# Mutating an antibody Fv against a bacterial VOC family protein

The target is a bacterial VOC family protein: MAHLVTSIAHIGIRVHDLTRAEAFYALLGFEHVMGPVGPEPVAIISHPAGIEINLVLNAPAADTPNVLMDVPVKKPGITHFALRVTDLEAVQALLEGAGVTVTEGPINFPNGGRAFFVRDPDGNVVELNWAPKAAS

The starting Fv, numbered sequentially along each chain, is: VH: EVQLVQSGAEVKKPGASVKVSCKASGYTFTVRFMHWVRQAPGQGLEWIGYIDPGSGLATYRRKFQGRVTMTADTSTSTVYMELSSLRSEDTAVYYCARLYSGPDGHSYWGQGTLVTVSS VL: DVQVTQSPSSLSASVGDRVTITCRSSQSLLYPNFGSVLSWYLHKPGKAPQLLIYEVSNRASGVPDRFSGSGSGTDFTLTISSLQPEDFATYYCQQRRYFPTTFGQGTKVEIK

Modelled complex:
Amino acid sequence: MAHLVTSIAHIGIRVHDLTRAEAFYALLGFEHVMGPVGPEPVAIISHPAGIEINLVLNAPAADTPNVLMDVPVKKPGITHFALRVTDLEAVQALLEGAGVTVTEGPINFPNGGRAFFVRDPDGNVVELNWAPKAAS
Amino acid sequence: EVQLVQSGAEVKKPGASVKVSCKASGYTFTVRFMHWVRQAPGQGLEWIGYIDPGSGLATYRRKFQGRVTMTADTSTSTVYMELSSLRSEDTAVYYCARLYSGPDGHSYWGQGTLVTVSS
Amino acid sequence: DVQVTQSPSSLSASVGDRVTITCRSSQSLLYPNFGSVLSWYLHKPGKAPQLLIYEVSNRASGVPDRFSGSGSGTDFTLTISSLQPEDFATYYCQQRRYFPTTFGQGTKVEIK
Repeated sequence: MAHLVTSIAHIGIRVHDLTRAEAFYALLGFEHVMGPVGPEPVAIISHPAGIEINLVLNAPAADTPNVLMDVPVKKPGITHFALRVTDLEAVQALLEGAGVTVTEGPINFPNGGRAFFVRDPDGNVVELNWAPKAAS
Repeated sequence: EVQLVQSGAEVKKPGASVKVSCKASGYTFTVRFMHWVRQAPGQGLEWIGYIDPGSGLATYRRKFQGRVTMTADTSTSTVYMELSSLRSEDTAVYYCARLYSGPDGHSYWGQGTLVTVSS
Repeated sequence: DVQVTQSPSSLSASVGDRVTITCRSSQSLLYPNFGSVLSWYLHKPGKAPQLLIYEVSNRASGVPDRFSGSGSGTDFTLTISSLQPEDFATYYCQQRRYFPTTFGQGTKVEIK
């Protein structure tokens, strides 16, 4: 018997402005490939490693608090997503050089992994995650 | 208006390197990837790779891995593609391109740079 | 790599003819619920390639309505409803659904 779930197909995130969001995710290797299309609408950005993000464009253009992360009441929801990286220090230097602020970390995990967190322009939380290779 | 202006034609000997420039104007240089595509005589269009000017990170088609280097200079809004260990089959017109973005439905291409590799 | 294969490799036609060019992908280019990611270009010697159609059926800015695109998934078609003198060129399809992006081998449309 094969498992019915095989992988993550994409991550959907709501953003206020397409150009601004695309500029941020381009720093991490994402390129616009389709859209905006549909009633929301949605634009699709893609990474050479096979990672897809749906940028949902139906938020107001104004800078408003992220309703999950930037409000005093903690509600259930997706708090972040994590991107695996080959070199944590290099990606941190890249992001900081582009004016992106590290909002948490770097942190060290008990398994030897390391991570830090940033916000996209709409306050969505992105984790940059490095894992040690498995011992052989 | 968006413009991509490339450096002039080059004649090279086998084993040499060539560096082609592509100066961008009319948009925010760091918000779109710059692609490189070539066409050898009698052949179709061949994608070489791209660079994100904002990060400087380049990704190449496997065929060119190890021989091509792409760089960006944000102070001059210029992308460079360097191809080393040239062979006669590298004779081609080389284009830089900003591929379409859905909102504006346009693609923008440089005028092309002929690179001739002859012994 | 995802291959896109055009048919025919060349054709001869007269001004006013209806021309159809096909592009077949080795795997589906569809983003389910959104559409397929295939573009068509026109290329003349000495000129830069010109985008004609993006996302299968959308004409790029300034492209005449005699150019149309159709298809989904793996099979795509570019149609020129009435060929004009400026349309004698080589046409390429390009997929951008999967890395690396790839072009078809080209279809040369020649005057008869």

Every structure and outcome here comes from computation, and none from measurement.

## Round 1: light-chain Phe34 to Leu

Light-chain Phe34, in CDR-L1, rests against a hydrophobic patch formed by the target's Met34, Val37, Val42 and Ile44. With Leu here, the antibody is predicted to be about as able to bind as before, so Phe stays.

Leu loses Met34 but reaches the rest of the patch, which suggests that a smaller nonpolar side chain covers enough of it.

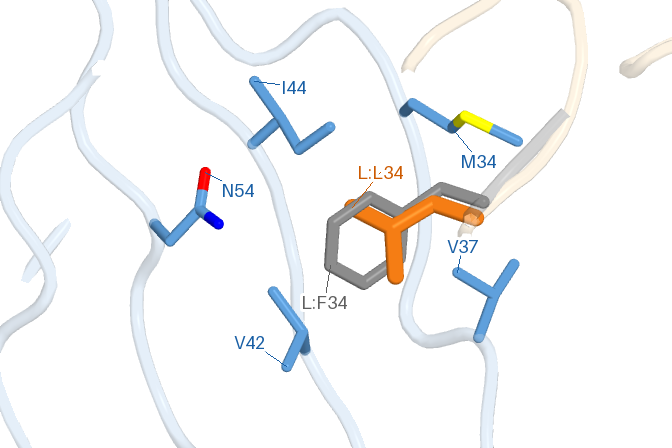
Light-chain Phe34 to Leu, with the old side chain in gray, the new one in orange, and target Met34, Val37, Val42 and Ile44 in blue. The close-ups each come from a single predicted structure, whose polar contacts are dashed; the discussion ignores those that don't recur across predictions.

## Round 2: heavy-chain His35 to Tyr

In CDR-H1, heavy-chain His35 hydrogen-bonds to target Glu31. The Tyr variant performs on par with the best design so far in the predictions and is not kept.

Tyr also bonds to Glu31 and leans against it, while light-chain Phe99 picks up target Ser46 and His47. One polar ring seems able to stand in for the other.

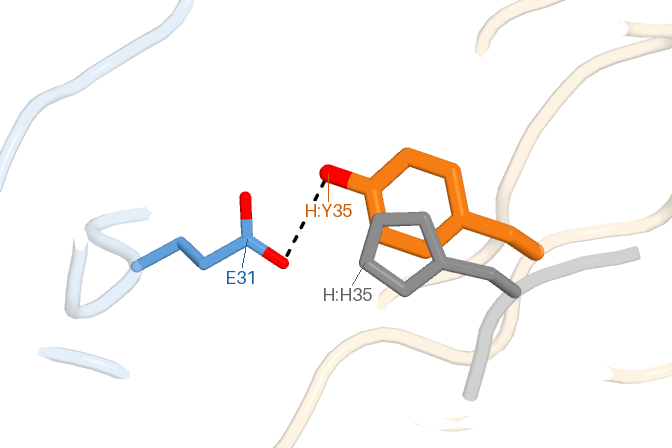
Heavy-chain His35 to Tyr beside target Glu31.

## Round 3: heavy-chain His35 to Lys

The same histidine, partner to target Glu31, now becomes Lys. Predicted binding shifts sharply for the worse, and His stays.

The complex cannot be modelled reliably, so its contacts are unknown. Since His and Tyr both work, the site may need a rigid ring to present its hydrogen bond, which flexible Lys lacks despite its complementary charge.

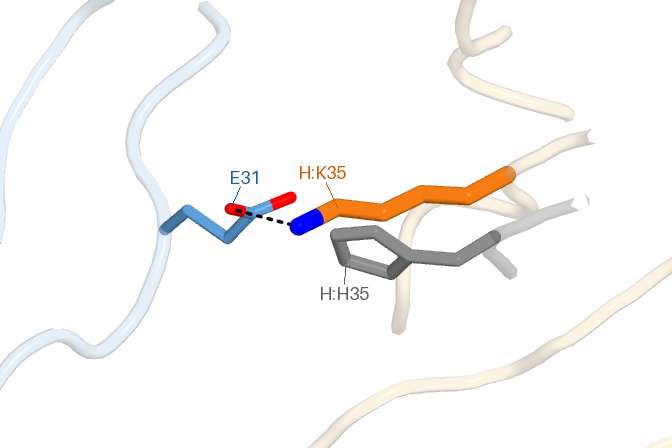
Heavy-chain His35 to Lys, shown with target Glu31.

## Round 4: light-chain Phe99 to Arg

Light-chain Phe99, in CDR-L3, lies against target Pro48. Changing it to Arg makes no real difference to predicted complex formation, and the mutation is set aside.

Arg keeps Pro48, forms a salt bridge with target Glu31, and hydrogen-bonds to target Ser46 and the backbone there and at His47. The cost of stripping water from these polar groups may cancel what the new bonds offer.

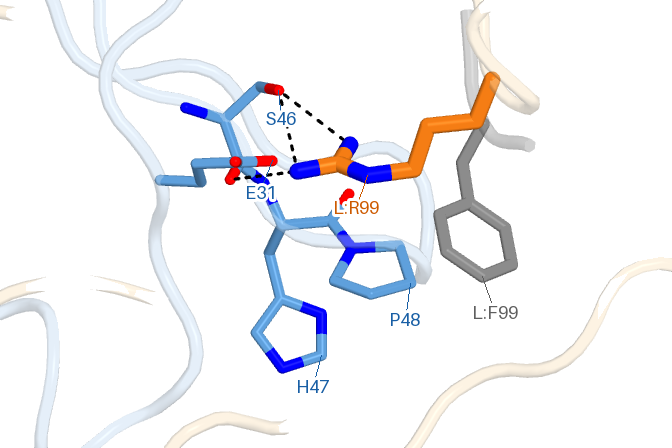
Light-chain Phe99 to Arg with target Glu31, Ser46, His47 and Pro48.

## Round 5: light-chain Arg97 to Asn

Also in CDR-L3, light-chain Arg97 makes a salt bridge with target Glu52. Asn is expected to leave the antibody far less able to bind, so Arg remains.

No trustworthy binding geometry emerges for the variant. Asn is short and neutral, making loss of the salt bridge a plausible cause.

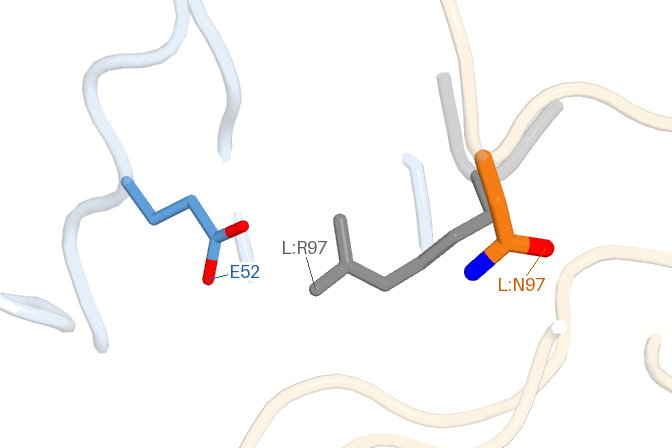
Light-chain Arg97 to Asn, laid onto the earlier design's pose, with target Glu52.

## Round 6: light-chain Phe99 to Leu

This time Leu replaces the light-chain Phe99 ring that meets target Pro48. The variant is computed to match the best design so far, and Phe is retained.

Leu touches Pro48 too. With Phe, Arg and Leu all faring alike, this position looks tolerant.

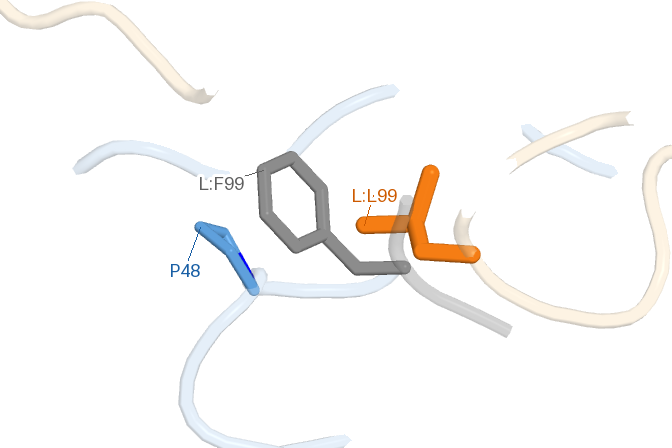
Light-chain Phe99 to Leu next to target Pro48.

## Round 7: light-chain Tyr31 to Phe

Light-chain Tyr31, in CDR-L1, contacts target Val33, Met34, Ile44 and Glu52. Swapping it for Phe, which removes only the hydroxyl, shifts predicted binding favorably. This becomes the best design so far.

The ring holds on to its hydrophobic neighbors and no longer touches Glu52. The hydroxyl probably sat poorly there, partly shielded from water without a good hydrogen bond in return.

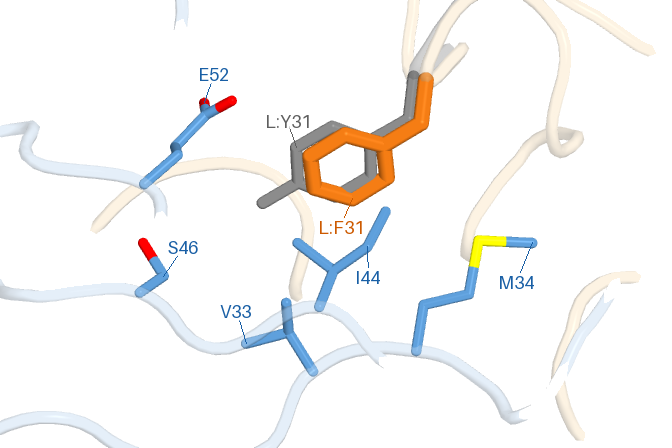
Light-chain Tyr31 to Phe among target Val33, Met34, Ile44 and Glu52.

## Round 8: heavy-chain Leu57 to Asn

Heavy-chain Leu57, in CDR-H2, only grazes target Leu28 and Gly29. Mutating it to Asn has little consequence for modelled binding, so Leu stays.

Asn brushes target Leu27 instead, and heavy-chain Ser101 loses touch with target His32. Neither Leu nor Asn appears to contribute much in this design.

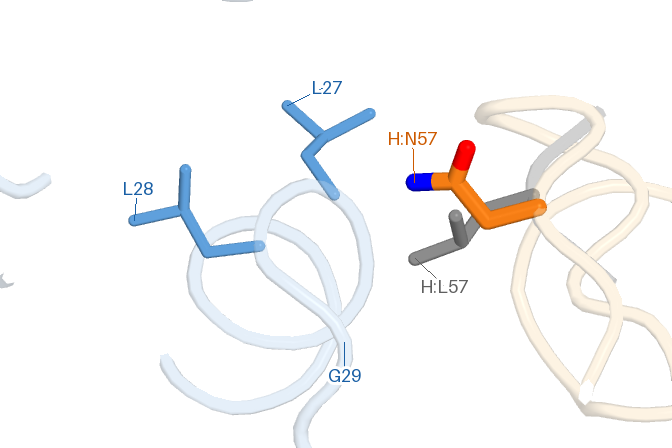
Heavy-chain Leu57 to Asn near target Leu27, Leu28 and Gly29.

## Round 9: heavy-chain Thr59 to Phe

Further along CDR-H2, heavy-chain Thr59 sits against target Pro48. Phe is predicted to make the antibody better able to bind, and it is carried forward with light-chain Phe31.

The larger side chain spans both Pro48 and target Gly29. Glycine leaves its backbone accessible and proline offers a nonpolar ring, so a flat aromatic face likely fits them well.

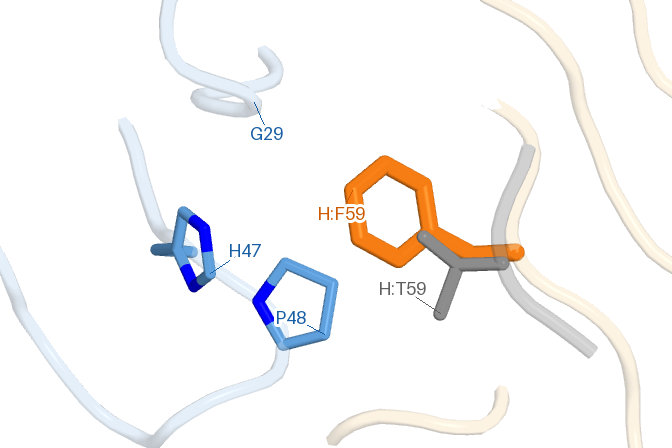
Heavy-chain Thr59 to Phe with target Gly29, His47 and Pro48.

## Round 10: light-chain Phe31 to Lys

Light-chain Phe31 nestles against target Val33, Met34 and Ile44. In the predictions, the Lys variant performs worse than the best design so far and is dropped.

Lys gains a salt bridge to target Glu52 and hydrogen bonds to target His10 and Asn54, but gives up Val33 and Met34. The polar bonds apparently cannot repay the lost hydrophobic cover.

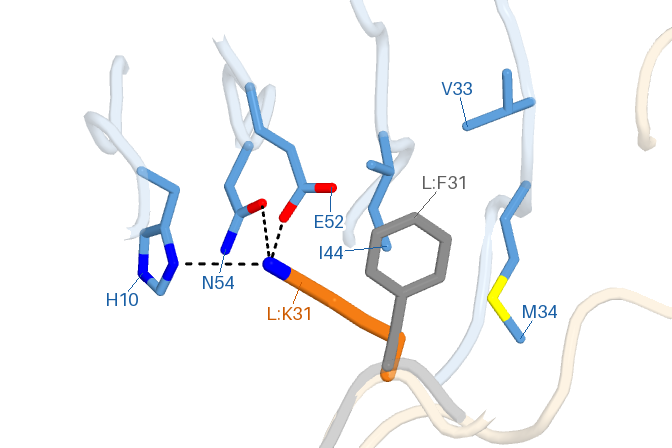
Light-chain Phe31 to Lys with target His10, Val33, Met34, Ile44, Glu52 and Asn54.

## Round 11: heavy-chain Ser55 to Glu

Heavy-chain Ser55, in CDR-H2, tucks against target Leu27 and Leu94. Placing Glu here moves predicted binding in an unfavorable direction, so Ser is kept.

Glu meets the same leucines, but heavy-chain Asp52 loses target Ala26 and light-chain Phe34 loses target Met34. A longer, charged side chain probably suits this greasy spot poorly and may nudge the wider interface.

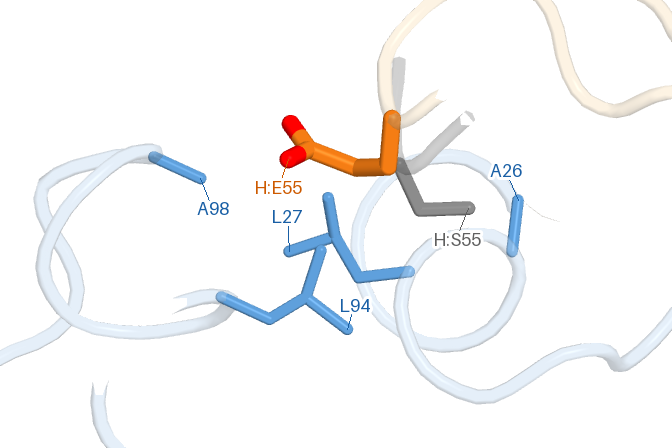
Heavy-chain Ser55 to Glu near target Ala26, Leu27 and Leu94.

## Round 12: light-chain Glu55 to Leu

In CDR-L2, light-chain Glu55 lies along target Met34 and hydrogen-bonds to the backbone of target Gly35. The computed consequence of Leu is a loss in binding, and Glu remains.

Leu preserves the Met34 contact but has no side-chain oxygen to accept the bond, which likely explains the decline.

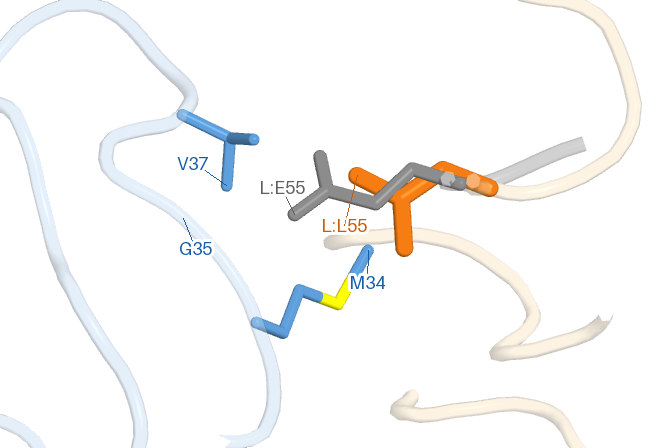
Light-chain Glu55 to Leu with target Met34, Gly35 and Val37.

## Round 13: light-chain Gly35 to Met

Light-chain Gly35, in CDR-L1, makes only glancing contact with target Met34. Met is expected to leave the antibody less able to bind and is not adopted.

The new side chain merely skims target Met34 and Val37, so the contacts do not explain the result. The loop may depend on glycine's backbone flexibility.

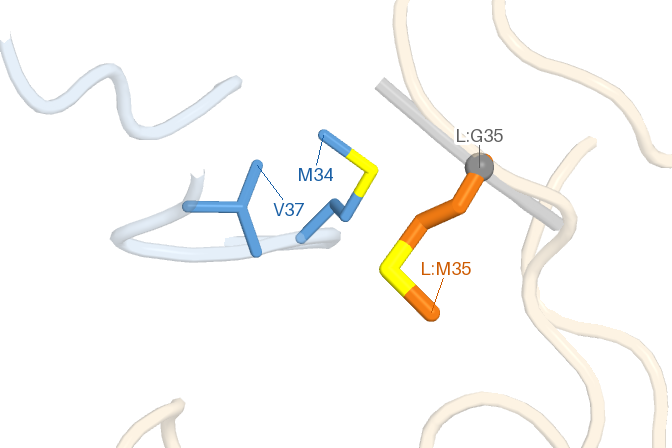
Light-chain Gly35 to Met near target Met34 and Val37.

## Round 14: light-chain Arg96 to Ile

Light-chain Arg96, in CDR-L3, forms a salt bridge with target Glu31 and a hydrogen bond to the backbone of target His32. The Ile variant is predicted to fall short of the best design so far, so Arg stays.

Ile trades both interactions for contact with target Val33. Heavy-chain Gly102 also loses its backbone hydrogen bond to His32, although heavy-chain Tyr100 now touches that residue. Arg seems to support a polar network that Ile cannot.

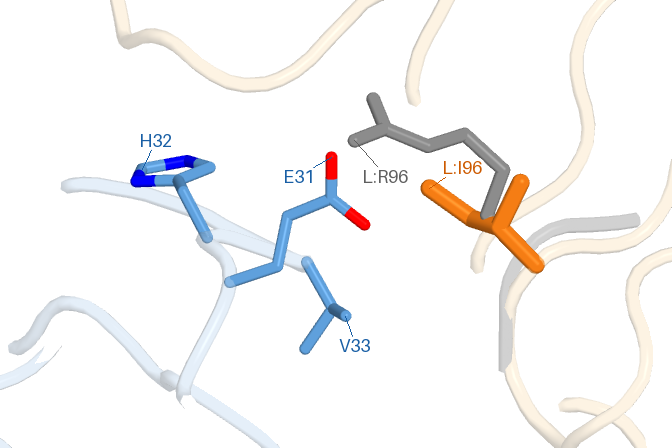
Light-chain Arg96 to Ile with target Glu31, His32 and Val33.

## Round 15: light-chain Phe31 to Met

Met now takes the place of light-chain Phe31 against target Val33, Met34 and Ile44. Modelled binding shifts unfavorably, and Phe is retained.

Met reaches Met34 and Ile44 but misses Val33. Being hydrophobic is apparently not enough, and the breadth of the ring probably matters too.

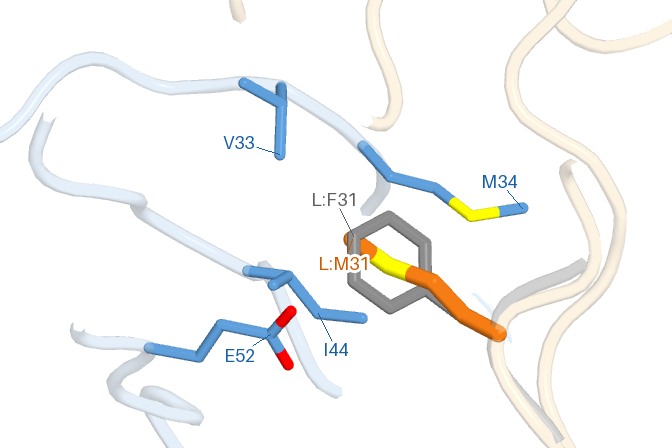
Light-chain Phe31 to Met among target Val33, Met34, Ile44 and Glu52.

## Round 16: heavy-chain Asp52 to Ser

Heavy-chain Asp52, in CDR-H2, presses against Ala26 in a target helix. Changing it to Ser brings a gain in predicted complex formation, and the mutation joins the best design so far.

Ser hydrogen-bonds to the Ala26 backbone. Nearby, heavy-chain Ser55 gains a bond to the backbone of target Leu27, and heavy-chain Phe59 reaches target His47. A hydroxyl can donate to a backbone carbonyl where a carboxylate cannot, which may let the loop settle closer.

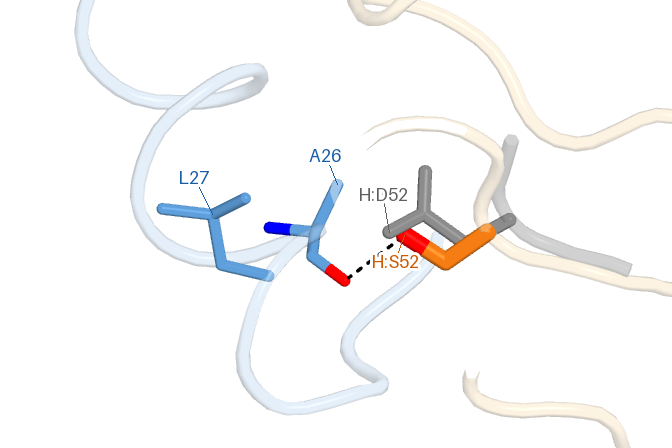
Heavy-chain Asp52 to Ser beside target Ala26 and Leu27.

## Round 17: heavy-chain Leu57 to Lys

In the updated design, heavy-chain Leu57 rests on target Leu28 and Leu94. Lys is predicted to leave the antibody less able to bind, so Leu stays.

Lys finds no stable partner, and the newly gained contacts of heavy-chain Ser55 and Phe59 disappear. Asn was tolerated when this position hardly met the target, so the loss could reflect the added charge, the leucine's closer fit in this design, or both.

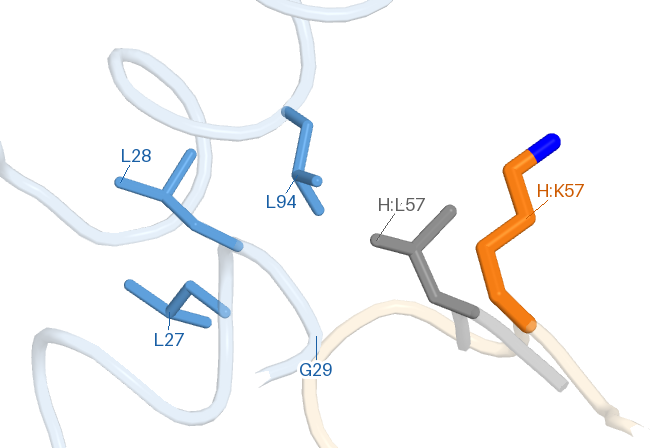
Heavy-chain Leu57 to Lys with target Leu27, Leu28, Gly29 and Leu94.

## The final design

The best design overall is: VH: EVQLVQSGAEVKKPGASVKVSCKASGYTFTVRFMHWVRQAPGQGLEWIGYISPGSGLAFYRRKFQGRVTMTADTSTSTVYMELSSLRSEDTAVYYCARLYSGPDGHSYWGQGTLVTVSS VL: DVQVTQSPSSLSASVGDRVTITCRSSQSLLFPNFGSVLSWYLHKPGKAPQLLIYEVSNRASGVPDRFSGSGSGTDFTLTISSLQPEDFATYYCQQRRYFPTTFGQGTKVEIK

It combines light-chain Tyr31 to Phe, heavy-chain Thr59 to Phe and heavy-chain Asp52 to Ser. Its predicted binding is far better than the starting design's, and its interface is modelled with confidence.

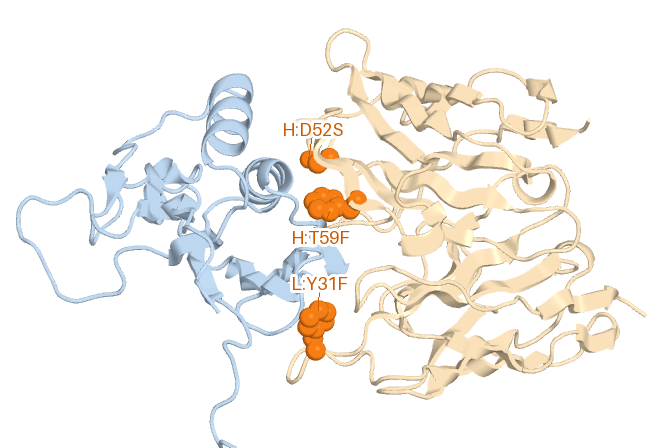
The whole final complex, with the target in pale blue, the antibody in pale orange and the mutated side chains as orange spheres.

## What this target wants from a binder

The predictions favor nonpolar cover for the target's Val33, Met34 and Ile44. Phe does best among the residues tried at light-chain 31, while either Phe or Leu serves at light-chain 34.

Around that patch, they favor specific polar partners: light-chain Arg97 for target Glu52, light-chain Arg96 and a heavy-chain His35 or Tyr35 for target Glu31, and light-chain Glu55 for the target's Gly35 backbone.

Along target Ala26 to Gly29, they favor small hydrogen-bonding serines at heavy-chain 52 and 55, Leu at 57, and a Phe at 59 that extends to target Pro48. Light-chain 99 is more forgiving.

The predictions argue against charged residues at heavy-chain 52, 55 and 57, Lys at heavy-chain 35, a bulky replacement for light-chain Gly35, and removing the polar partners above. Extra bonds alone are a poor guide: new salt bridges from light-chain 31 and 99 bring no predicted gain.